User: Which surface of the Corallincola DUF2492 family protein does this antibody Fv cover?

Target: MTSIHGHKVLELILSSAPNQSLTELRQLVINNFGADAIYHTCSESDMDLDSLLAFFVARGKVAGDDGALNVDETKICQHH

Starting Fv: VH: EVQLVESGGGLVQPGGSLRLSCAASGYTFTDNYINWVRQAPGKGLEWVGWIDTDTGETTYAADFKRRFTFSLDTSKSTAYLQMNSLRAEDTAVYYCAKMEFIYSFARKEFDVWGQGTLVTVSS VL: DIQMTQSPSSLSASVGDRVTITCSASQDIIKVLNWYQQKPGKAPKVLIYFASRLQSGVPSRFSGSGSGTDFTLTISSLQPEDFATYYCQQNLNGKSTFGQGTKVEIK

Folding the sequences together gives this model.
């Protein structure tokens, strides 16, 4: 199975309803890429979904409180 | 050896001020946050806030925002906690602890702690 | 802010017992949950980070599990040096909170 780049996941989240919970984001991502998908970023590989979400929050790519989570567009790369 | 050493604790009257120091050694000071955590006698750990040792950016727990201020002297690899308008409930051991911020999303633990410095606020 | 509730607040156990401590978060923290051990008069030391990853130098009898809101620290066979107070800590959004602590005492 090919590893999915995290920017694809950020684009998916950005194109969905704003102000999501972590549970809603997990379900959104699973519905689009499958429960067993593996993810990577420029700096990390071999990530499960929870590791990817923790990465997004740690780097500020997804910000807010649970139920009010949004992508910070200034922190994603549209061409990469 | 990575080490943090707190100093500056002591006895102070209510309404007084005190500045604590956290001297760091054995690692790159500007690659880490310095967190402050306090523990009142017989009580649990309470996070006070952090300072980004590279940018000087700070975050405080809500209860401390107006009375406590963090600062740095990077030439001495030292962080400071300025405490003002001290109250009896501020009596605690104050720890500083480091947290790496650049290299791992999973490493959000406070990996090295000082031994603490006691602040007693009493008439 | 995210509240962390530990259970139990204290327990009594014997050397060799299996000890389980739980920690509940008021909202989803993914796996950004750490466990600390503190002995009287000493600074805390980290045992487990990212819910289940063992800190270097920590004995393998310590393990952590959980994701989301509910987390567990397990000591598989309690040793004399494990009588201490244990704290969980969330650090998801850069505003850390600790649980109130669990004191593990000799029975």
């Amino acid at each position: 199975m090919t590893s999915i780049h995290g920017h694809k996941v950020l684009e998916l989240i950005l194109s969905s309803a704003p102000n999501q919970s972590l549970t809603e984001l997990r379900q959104l991502v699973i519905n689009n890429f499958g429960a067993d998908a593996i993810y990577h970023t420029c700096s990390e590989s071999d990530m499960d979904l929870d590791s990817l979400l923790a990465f997004f929050v740690a780097r500020g790519k997804v910000a807010g409180d649970d139920g009010a989570l949004n992508v910070d567009e200034t922190k994603i790369c549209q061409h990469h | 050896e990575v080490q943090l050493v707190e100093s500056g604790g002591g006895l102070v009257q209510p309404g007084g001020s005190l500045r604590l120091s956290c001297a760091a050694s054995g690692y790159t000071f500007t690659d880490n946050y310095i967190n402050w955590v306090r523990q009142a006698p017989g009580k649990g750990l309470e996070w006070v806030g952090w300072i980004d040792t590279d940018t000087g950016e700070t975050t405080y727990a809500a209860d401390f925002k107006r009375r406590f201020t963090f600062s740095l002297d990077t030439s001495k690899s030292t962080a400071y906690l300025q405490m003002n308008s001290l109250r009896a409930e501020d009596t605690a051991v104050y720890y500083c602890a480091k947290m790496e911020f650049i290299y791992s999303f999973a490493r959000k633990e406070f990996d090295v702690w000082g031994q603490g410095t006691l602040v007693t606020v009493s008439s | 802010d995210i509240q962390m509730t530990q259970s139990p607040s204290s327990l009594s156990a014997s050397v060799g017992d299996r000890v389980t401590i739980t920690c509940s978060a008021s909202q989803d923290i993914i796996k950004v949950l750490n466990w600390y051990q503190q002995k009287p008069g000493k600074a805390p030391k980290v045992l487990i980070y990212f819910a289940s990853r063992l800190q270097s130098g920590v004995p393998s009898r310590f393990s952590g599990s959980g994701s989301g809101t509910d987390f567990t620290l397990t000591i598989s066979s309690l040793q004399p040096e494990d009588f201490a107070t244990y704290y969980c800590q969330q650090n998801l959004n850069g505003k850390s909170t600790f649980g109130q602590g669990t004191k593990v005492e000799i029975k």

Expert: It covers mainly the helical face from Asp50 to Arg59, the flanking loops, and nearby Leu22 and Arg26. All structures here are computed, so every effect on binding is a prediction rather than a measurement. Numbering is sequential along each chain. Binder residues carry VH or VL, and the rest belong to the target.

User: With the starting design as the baseline, what about phenylalanine in place of VH Tyr103 and asparagine in place of VL Asp28?

Expert: This candidate ranks far worse and cannot be placed reliably on the target. VH Tyr103 only grazes Glu44, whereas VL Asp28, in CDR-L1, forms a salt bridge with Arg26 that neutral asparagine cannot reproduce.

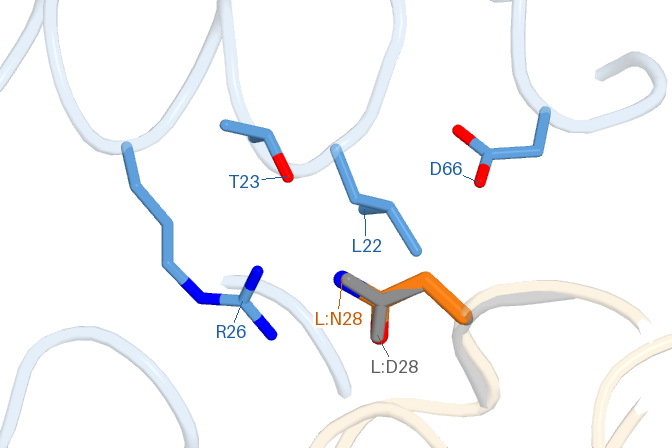
Asparagine (orange) in place of VL Asp28 (gray), overlaid on the earlier pose near target Leu22, Arg26 and Asp66 (blue). Dashes in these pictures mark polar contacts in a single prediction; the text follows the consensus of the predictions, so the two can differ.

User: And asparagine in place of VL Asp28 alone?

Expert: It also ranks far worse, with no dependable pose, so this replacement suffices to do the damage. Asparagine is about the size of aspartate, which suggests that the negative charge facing Arg26 matters.

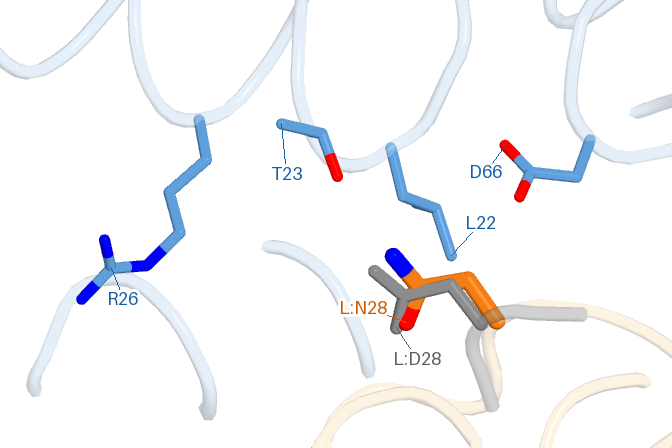
Asparagine in place of VL Asp28, near Leu22, Arg26 and Asp66.

User: What about asparagine in place of VL Phe50?

Expert: That ranks far worse. The original CDR-L2 ring rests on Ala54, and a small polar amide probably covers that methyl group poorly, though the new arrangement is uncertain.

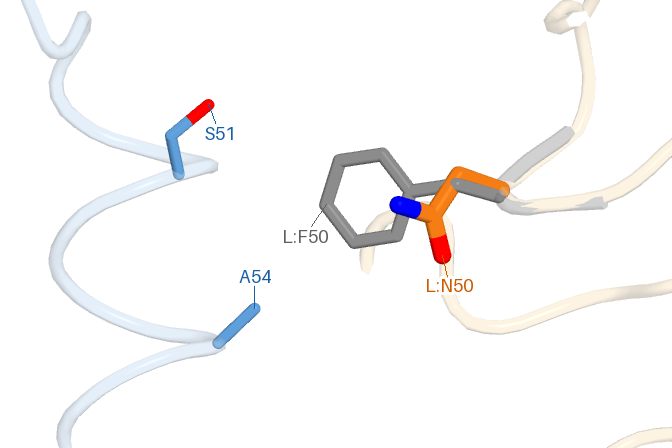
Asparagine in place of VL Phe50, overlaid on the earlier pose near Ser51 and Ala54.

User: Serine in place of VH Ile102, with lysine in place of VH Phe105?

Expert: The pair ranks far worse, without a convincing pose. In CDR-H3, VH Ile102 merely brushes Arg59, but VH Phe105 lies against Glu44, Met47, Ser51, Ala54 and Phe55. Putting a charge on that largely nonpolar patch is the likelier problem, although neither replacement is isolated.

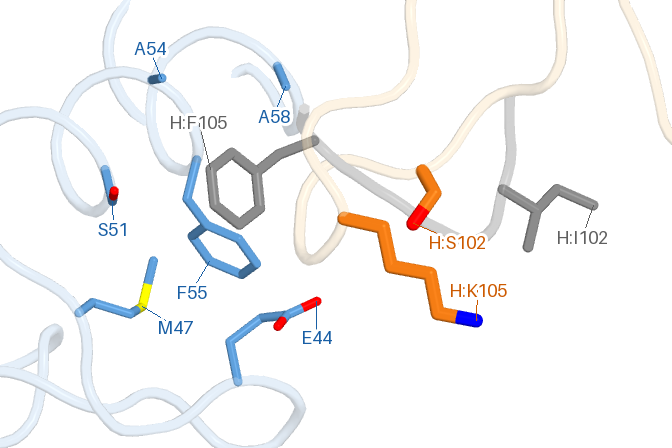
Serine in place of VH Ile102 and lysine in place of VH Phe105, overlaid on the earlier pose near Met47 and Phe55.

User: Leucine in place of VL Gly94?

Expert: It ranks far worse. This CDR-L3 glycine has no lasting target contact and the candidate has no reliable pose, so contacts leave the result unexplained.

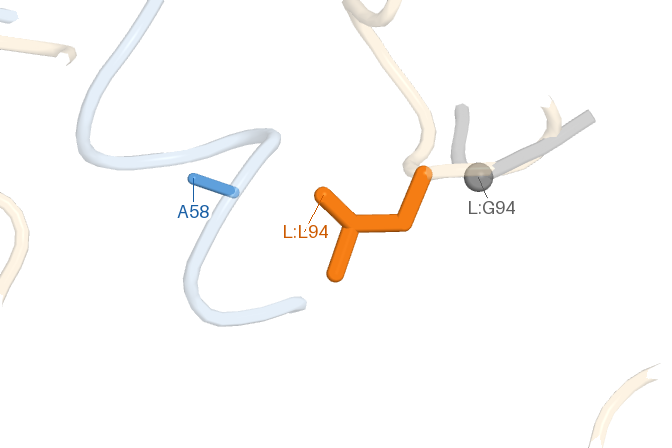
Leucine in place of VL Gly94, near Ala58.

User: How about histidine in place of VH Phe105 and glutamine in place of VL Asp28?

Expert: Together they rank far worse, leaving the complex poorly defined. Histidine offers the Met47 and Phe55 patch a more polar ring, and glutamine removes the charge paired with Arg26. Either could be responsible.

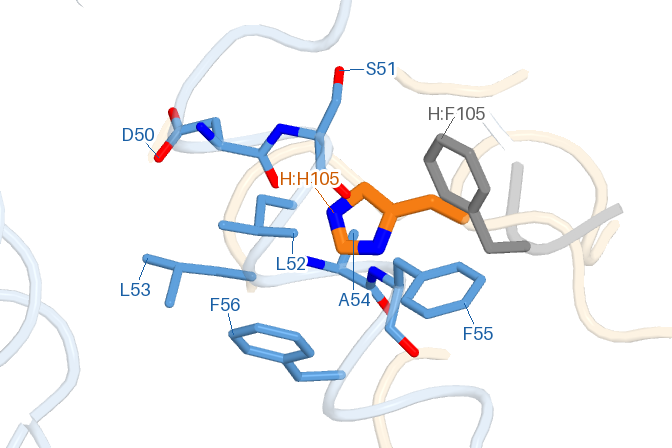
Histidine in place of VH Phe105, overlaid on the earlier pose near Ser51, Ala54 and Phe55.

User: Methionine in place of VH Lys108, plus leucine in place of VL Gly94?

Expert: This ranks better, and both enter the baseline. Methionine lies against Ala58 as lysine does, and leucine lightly touches it too. Elsewhere, VH Phe101 gains contact with Arg59, and VL Lys31 forms a salt bridge with Asp50, which loses its hydrogen bond to VL Ser67. Since leucine alone ranks far worse, methionine makes the difference in this pairing, perhaps by giving it an uncharged neighbor at Ala58.

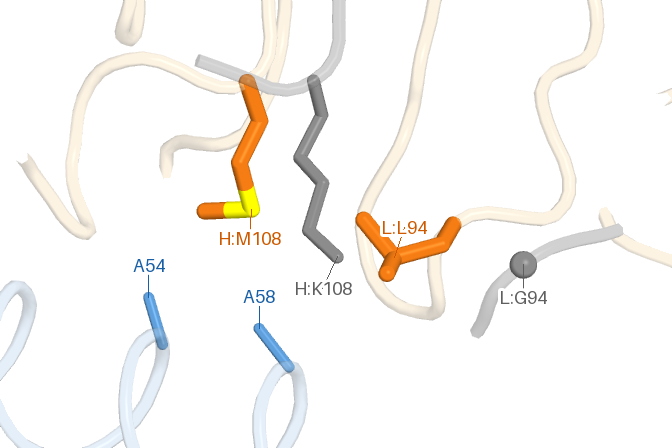
Methionine in place of VH Lys108 and leucine in place of VL Gly94, near Ala54 and Ala58.

User: Alanine in place of VH Ser104, phenylalanine in place of VL Asp28, and alanine in place of VL Val32?

Expert: The combination ranks worse. VH Ala104 gains a backbone hydrogen bond to Glu44, but VL Ala32 no longer reaches Ala54, and VH Met108 leaves Ala58. VL Phe28 covers Leu22, Thr23 and Arg26 without the salt bridge, possibly a poor trade.

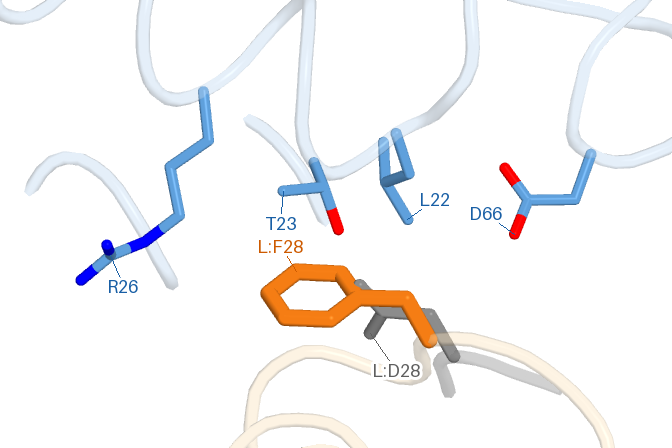
Phenylalanine in place of VL Asp28, near Leu22, Thr23 and Arg26.

User: Leucine in place of VH Phe101 and methionine in place of VL Phe50?

Expert: They rank worse. The VH ring's packing against Ala58 and Arg59 disappears, as do the VL ring's light contacts around Ala54 and the VL Lys31 salt bridge. Being hydrophobic is apparently not enough to preserve these contacts.

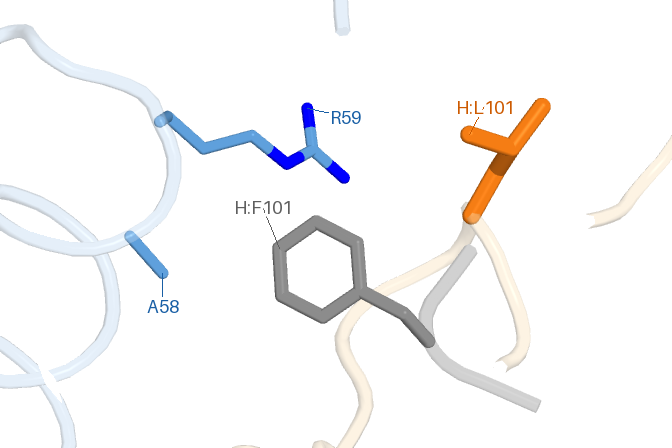
Leucine in place of VH Phe101, near Ala58 and Arg59.

User: What does lysine do in place of both VH Ile102 and VL Asn93?

Expert: The candidate ranks better and becomes the baseline. VH Lys102 turns a glancing contact with Arg59 into a backbone hydrogen bond. Where asparagine has no stable partner, VL Lys93 lies along Val57, hydrogen-bonds to the Gly64 backbone and forms a salt bridge with Asp65. Its long stem and positive tip seem suited to this acidic loop, though either lysine may contribute.

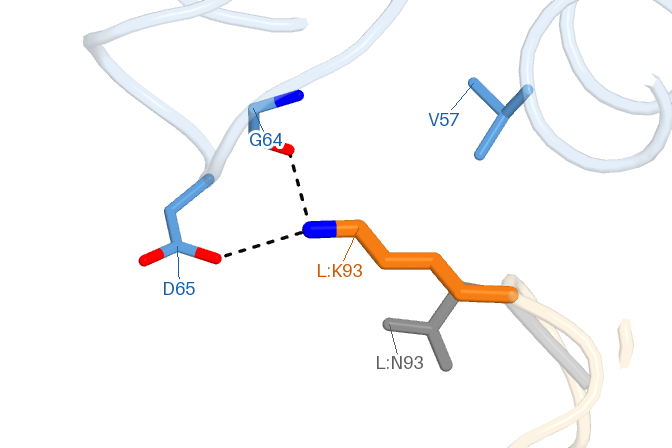
Lysine in place of VL Asn93, near Val57, Gly64 and Asp65.

User: Serine in place of VL Arg53 and threonine in place of VL Leu92?

Expert: These rank about the same, so the baseline stays. Serine gives up a faint contact with Ser51, and threonine only skims Val57 and Ala58, where leucine sits firmly on Val57. Neither original contact appears decisive.

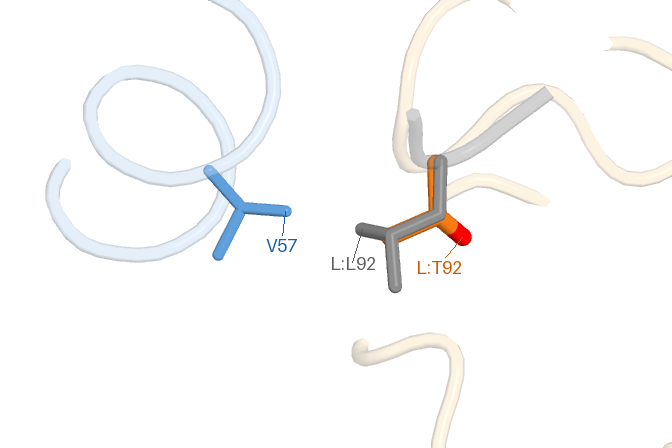
Threonine in place of VL Leu92, near Val57.

User: Histidine in place of VL Ile30 and tryptophan in place of VL Lys31?

Expert: That candidate ranks far worse and has no trustworthy pose. VL Ile30 nestles among Leu22, Asp50, Leu53 and Ala54, while VL Lys31 brushes Asp48 and Asp50. The rings may crowd this spot, and a complementary charge is lost.

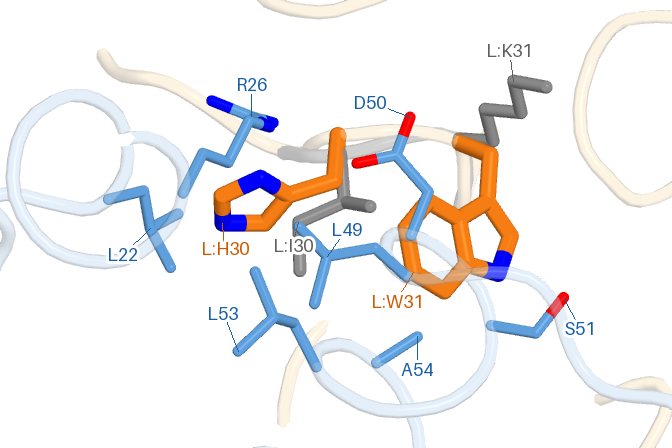
Histidine in place of VL Ile30 and tryptophan in place of VL Lys31, overlaid on the earlier pose near Leu22, Asp50 and Leu53.

User: Glutamate in place of VL Asp28, with isoleucine in place of VL Phe50?

Expert: It ranks far worse. Glutamate keeps the Arg26 salt bridge, but isoleucine loses Ala54, and VH Phe105 leaves Met47 and Ser51. New polar contacts with Glu44 and Asp48 do not compensate. The missing ring is a plausible cause, though the longer acid may also matter.

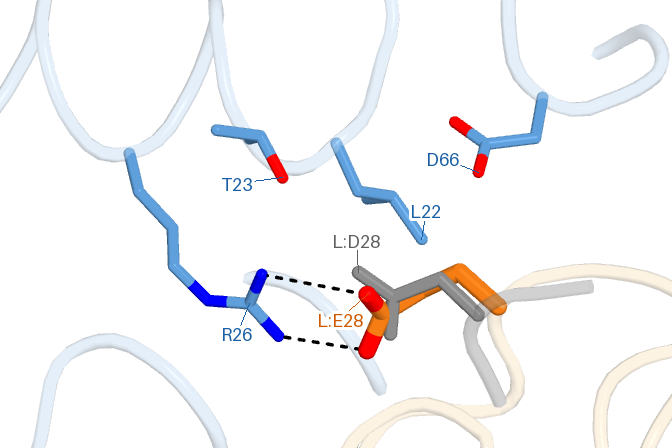
Glutamate in place of VL Asp28, near Leu22, Arg26 and Asp66.

User: Tryptophan in place of VL Phe50?

Expert: This replacement ranks better and joins the baseline. Phenylalanine covers Ala54, whereas tryptophan spans Asp50, Ser51 and Ala54, and that broader coverage probably explains the gain. VL Leu94 also settles against Ala58, although VH Phe105 loses Ala54 and VL Lys93 loses Val57.

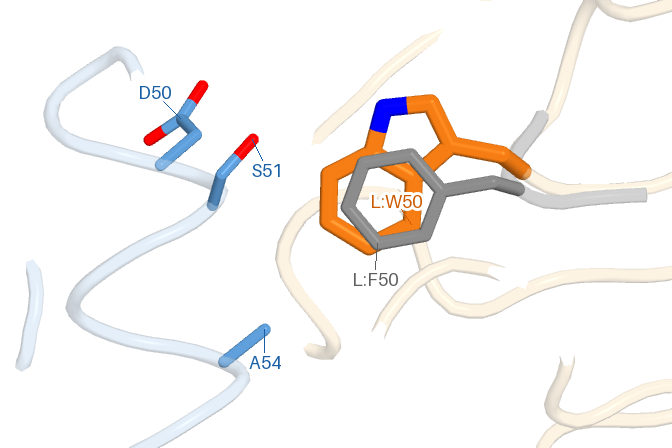
Tryptophan in place of VL Phe50, near Asp50, Ser51 and Ala54.

User: Phenylalanine in place of VH Tyr103, by itself?

Expert: It ranks about level, leaving the baseline unchanged. Tyrosine only grazes Glu44, while phenylalanine makes a backbone hydrogen bond there and covers Ala54, Phe55 and Ala58. However, VH Phe105 lets go of Glu44, Met47 and Ser51, so gains and losses may cancel.

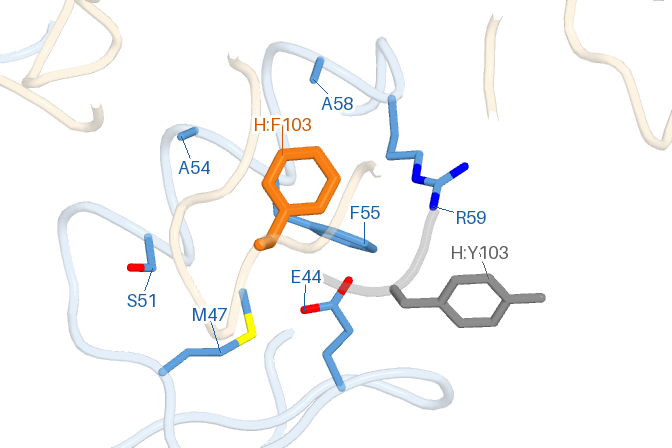
Phenylalanine in place of VH Tyr103 near Glu44, Ala54 and Phe55, with the old binder overlaid on the new pose.

User: Glutamine in place of VH Phe105 and serine in place of VL Leu94?

Expert: The pair ranks worse. Glutamine exchanges the ring's broad packing for a backbone hydrogen bond to Glu44, serine loses Ala58, and VH Phe101 leaves Ala58 and Arg59. The lost nonpolar coverage seems to outweigh new VL contacts with Ala54, Val57 and Asp65.

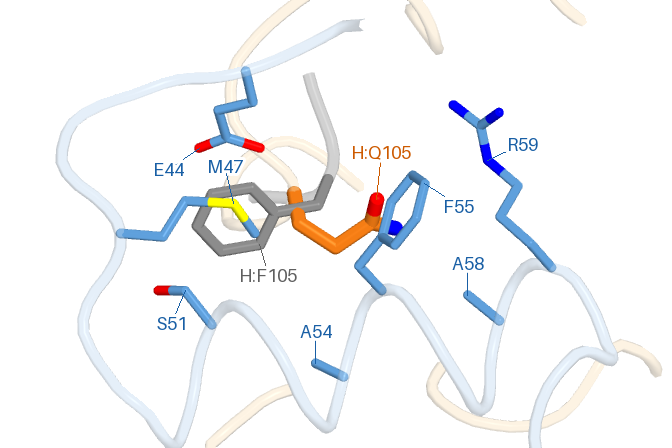
Glutamine in place of VH Phe105, near Glu44, Met47 and Phe55.

User: Glycine in place of VH Asp54, isoleucine in place of VH Phe101, and phenylalanine in place of VH Tyr103?

Expert: This ranks better, and all three are kept. VH Phe103 goes well beyond tyrosine's faint contact, lying against Glu44, Ala54, Phe55, Ala58 and Arg59, with backbone hydrogen bonds to Glu44 and Ser51. VH Phe105 again withdraws.

VH Ile101 gives up the old ring's contacts with Ala58 and Arg59, while VH Tyr33 gains a hydrogen bond to Arg59 and VH Ser104 gains one to Glu44. VH position 54 has no steady target contact either way. Because VH Phe103 alone changes the ranking little, one or both companions probably help, perhaps by letting the loops resettle.

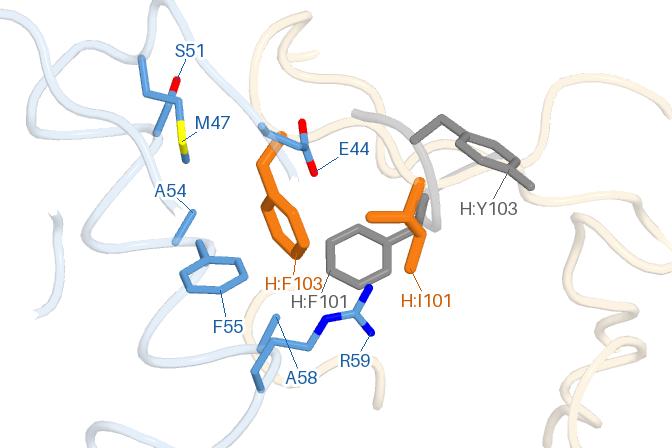
Isoleucine in place of VH Phe101 and phenylalanine in place of VH Tyr103 near Glu44, Phe55 and Arg59, with the old binder overlaid on the new pose.

User: Tryptophan in place of VH Phe103 and aspartate in place of VH Ser104?

Expert: They rank worse. Tryptophan retains only a slight touch on Glu44, aspartate loses serine's hydrogen bonds there, and VH Tyr33 releases Arg59 as VH Phe105 moves onto the helix. The larger ring may not fit, or Glu44 may repel the new acid.

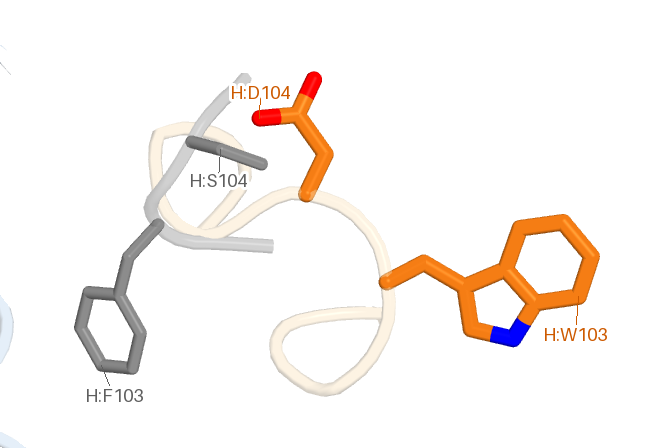
Tryptophan in place of VH Phe103 and aspartate in place of VH Ser104, with the old binder overlaid on the new pose.

User: Which design is best overall?

Expert: The baseline carrying VH Gly54, Ile101, Lys102, Phe103 and Met108 with VL Trp50, Lys93 and Leu94 ranks far better than the start and has a confidently predicted interface.

Its sequence is: VH: EVQLVESGGGLVQPGGSLRLSCAASGYTFTDNYINWVRQAPGKGLEWVGWIDTGTGETTYAADFKRRFTFSLDTSKSTAYLQMNSLRAEDTAVYYCAKMEIKFSFARMEFDVWGQGTLVTVSS VL: DIQMTQSPSSLSASVGDRVTITCSASQDIIKVLNWYQQKPGKAPKVLIYWASRLQSGVPSRFSGSGSGTDFTLTISSLQPEDFATYYCQQNLKLKSTFGQGTKVEIK

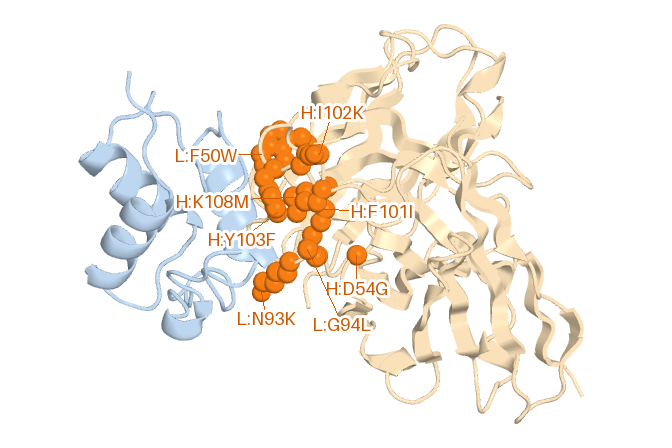
The final complex, with the target pale blue, the binder pale orange and changed side chains as orange spheres.

User: What does this target want from a binder?

Expert: The predictions favor nonpolar coverage of the helix around Ala54 and Ala58, using phenylalanine at VH 103, a broad aromatic at VL 50, isoleucine at VL 30, and leucine at VL 94 when paired with VH Met108. Around that center they favor polar partners: VL Asp28 for Arg26, VL Lys93 for Asp65, VH Ser104 for Glu44 and VH Tyr33 for Arg59.

They disfavor neutralizing VL Asp28 or removing the ring at VL 50. On the weaker evidence of combined replacements, they also disfavor polar residues at VH 105, rings at VL 30 and 31, and tryptophan at VH 103 alongside an acid at VH 104.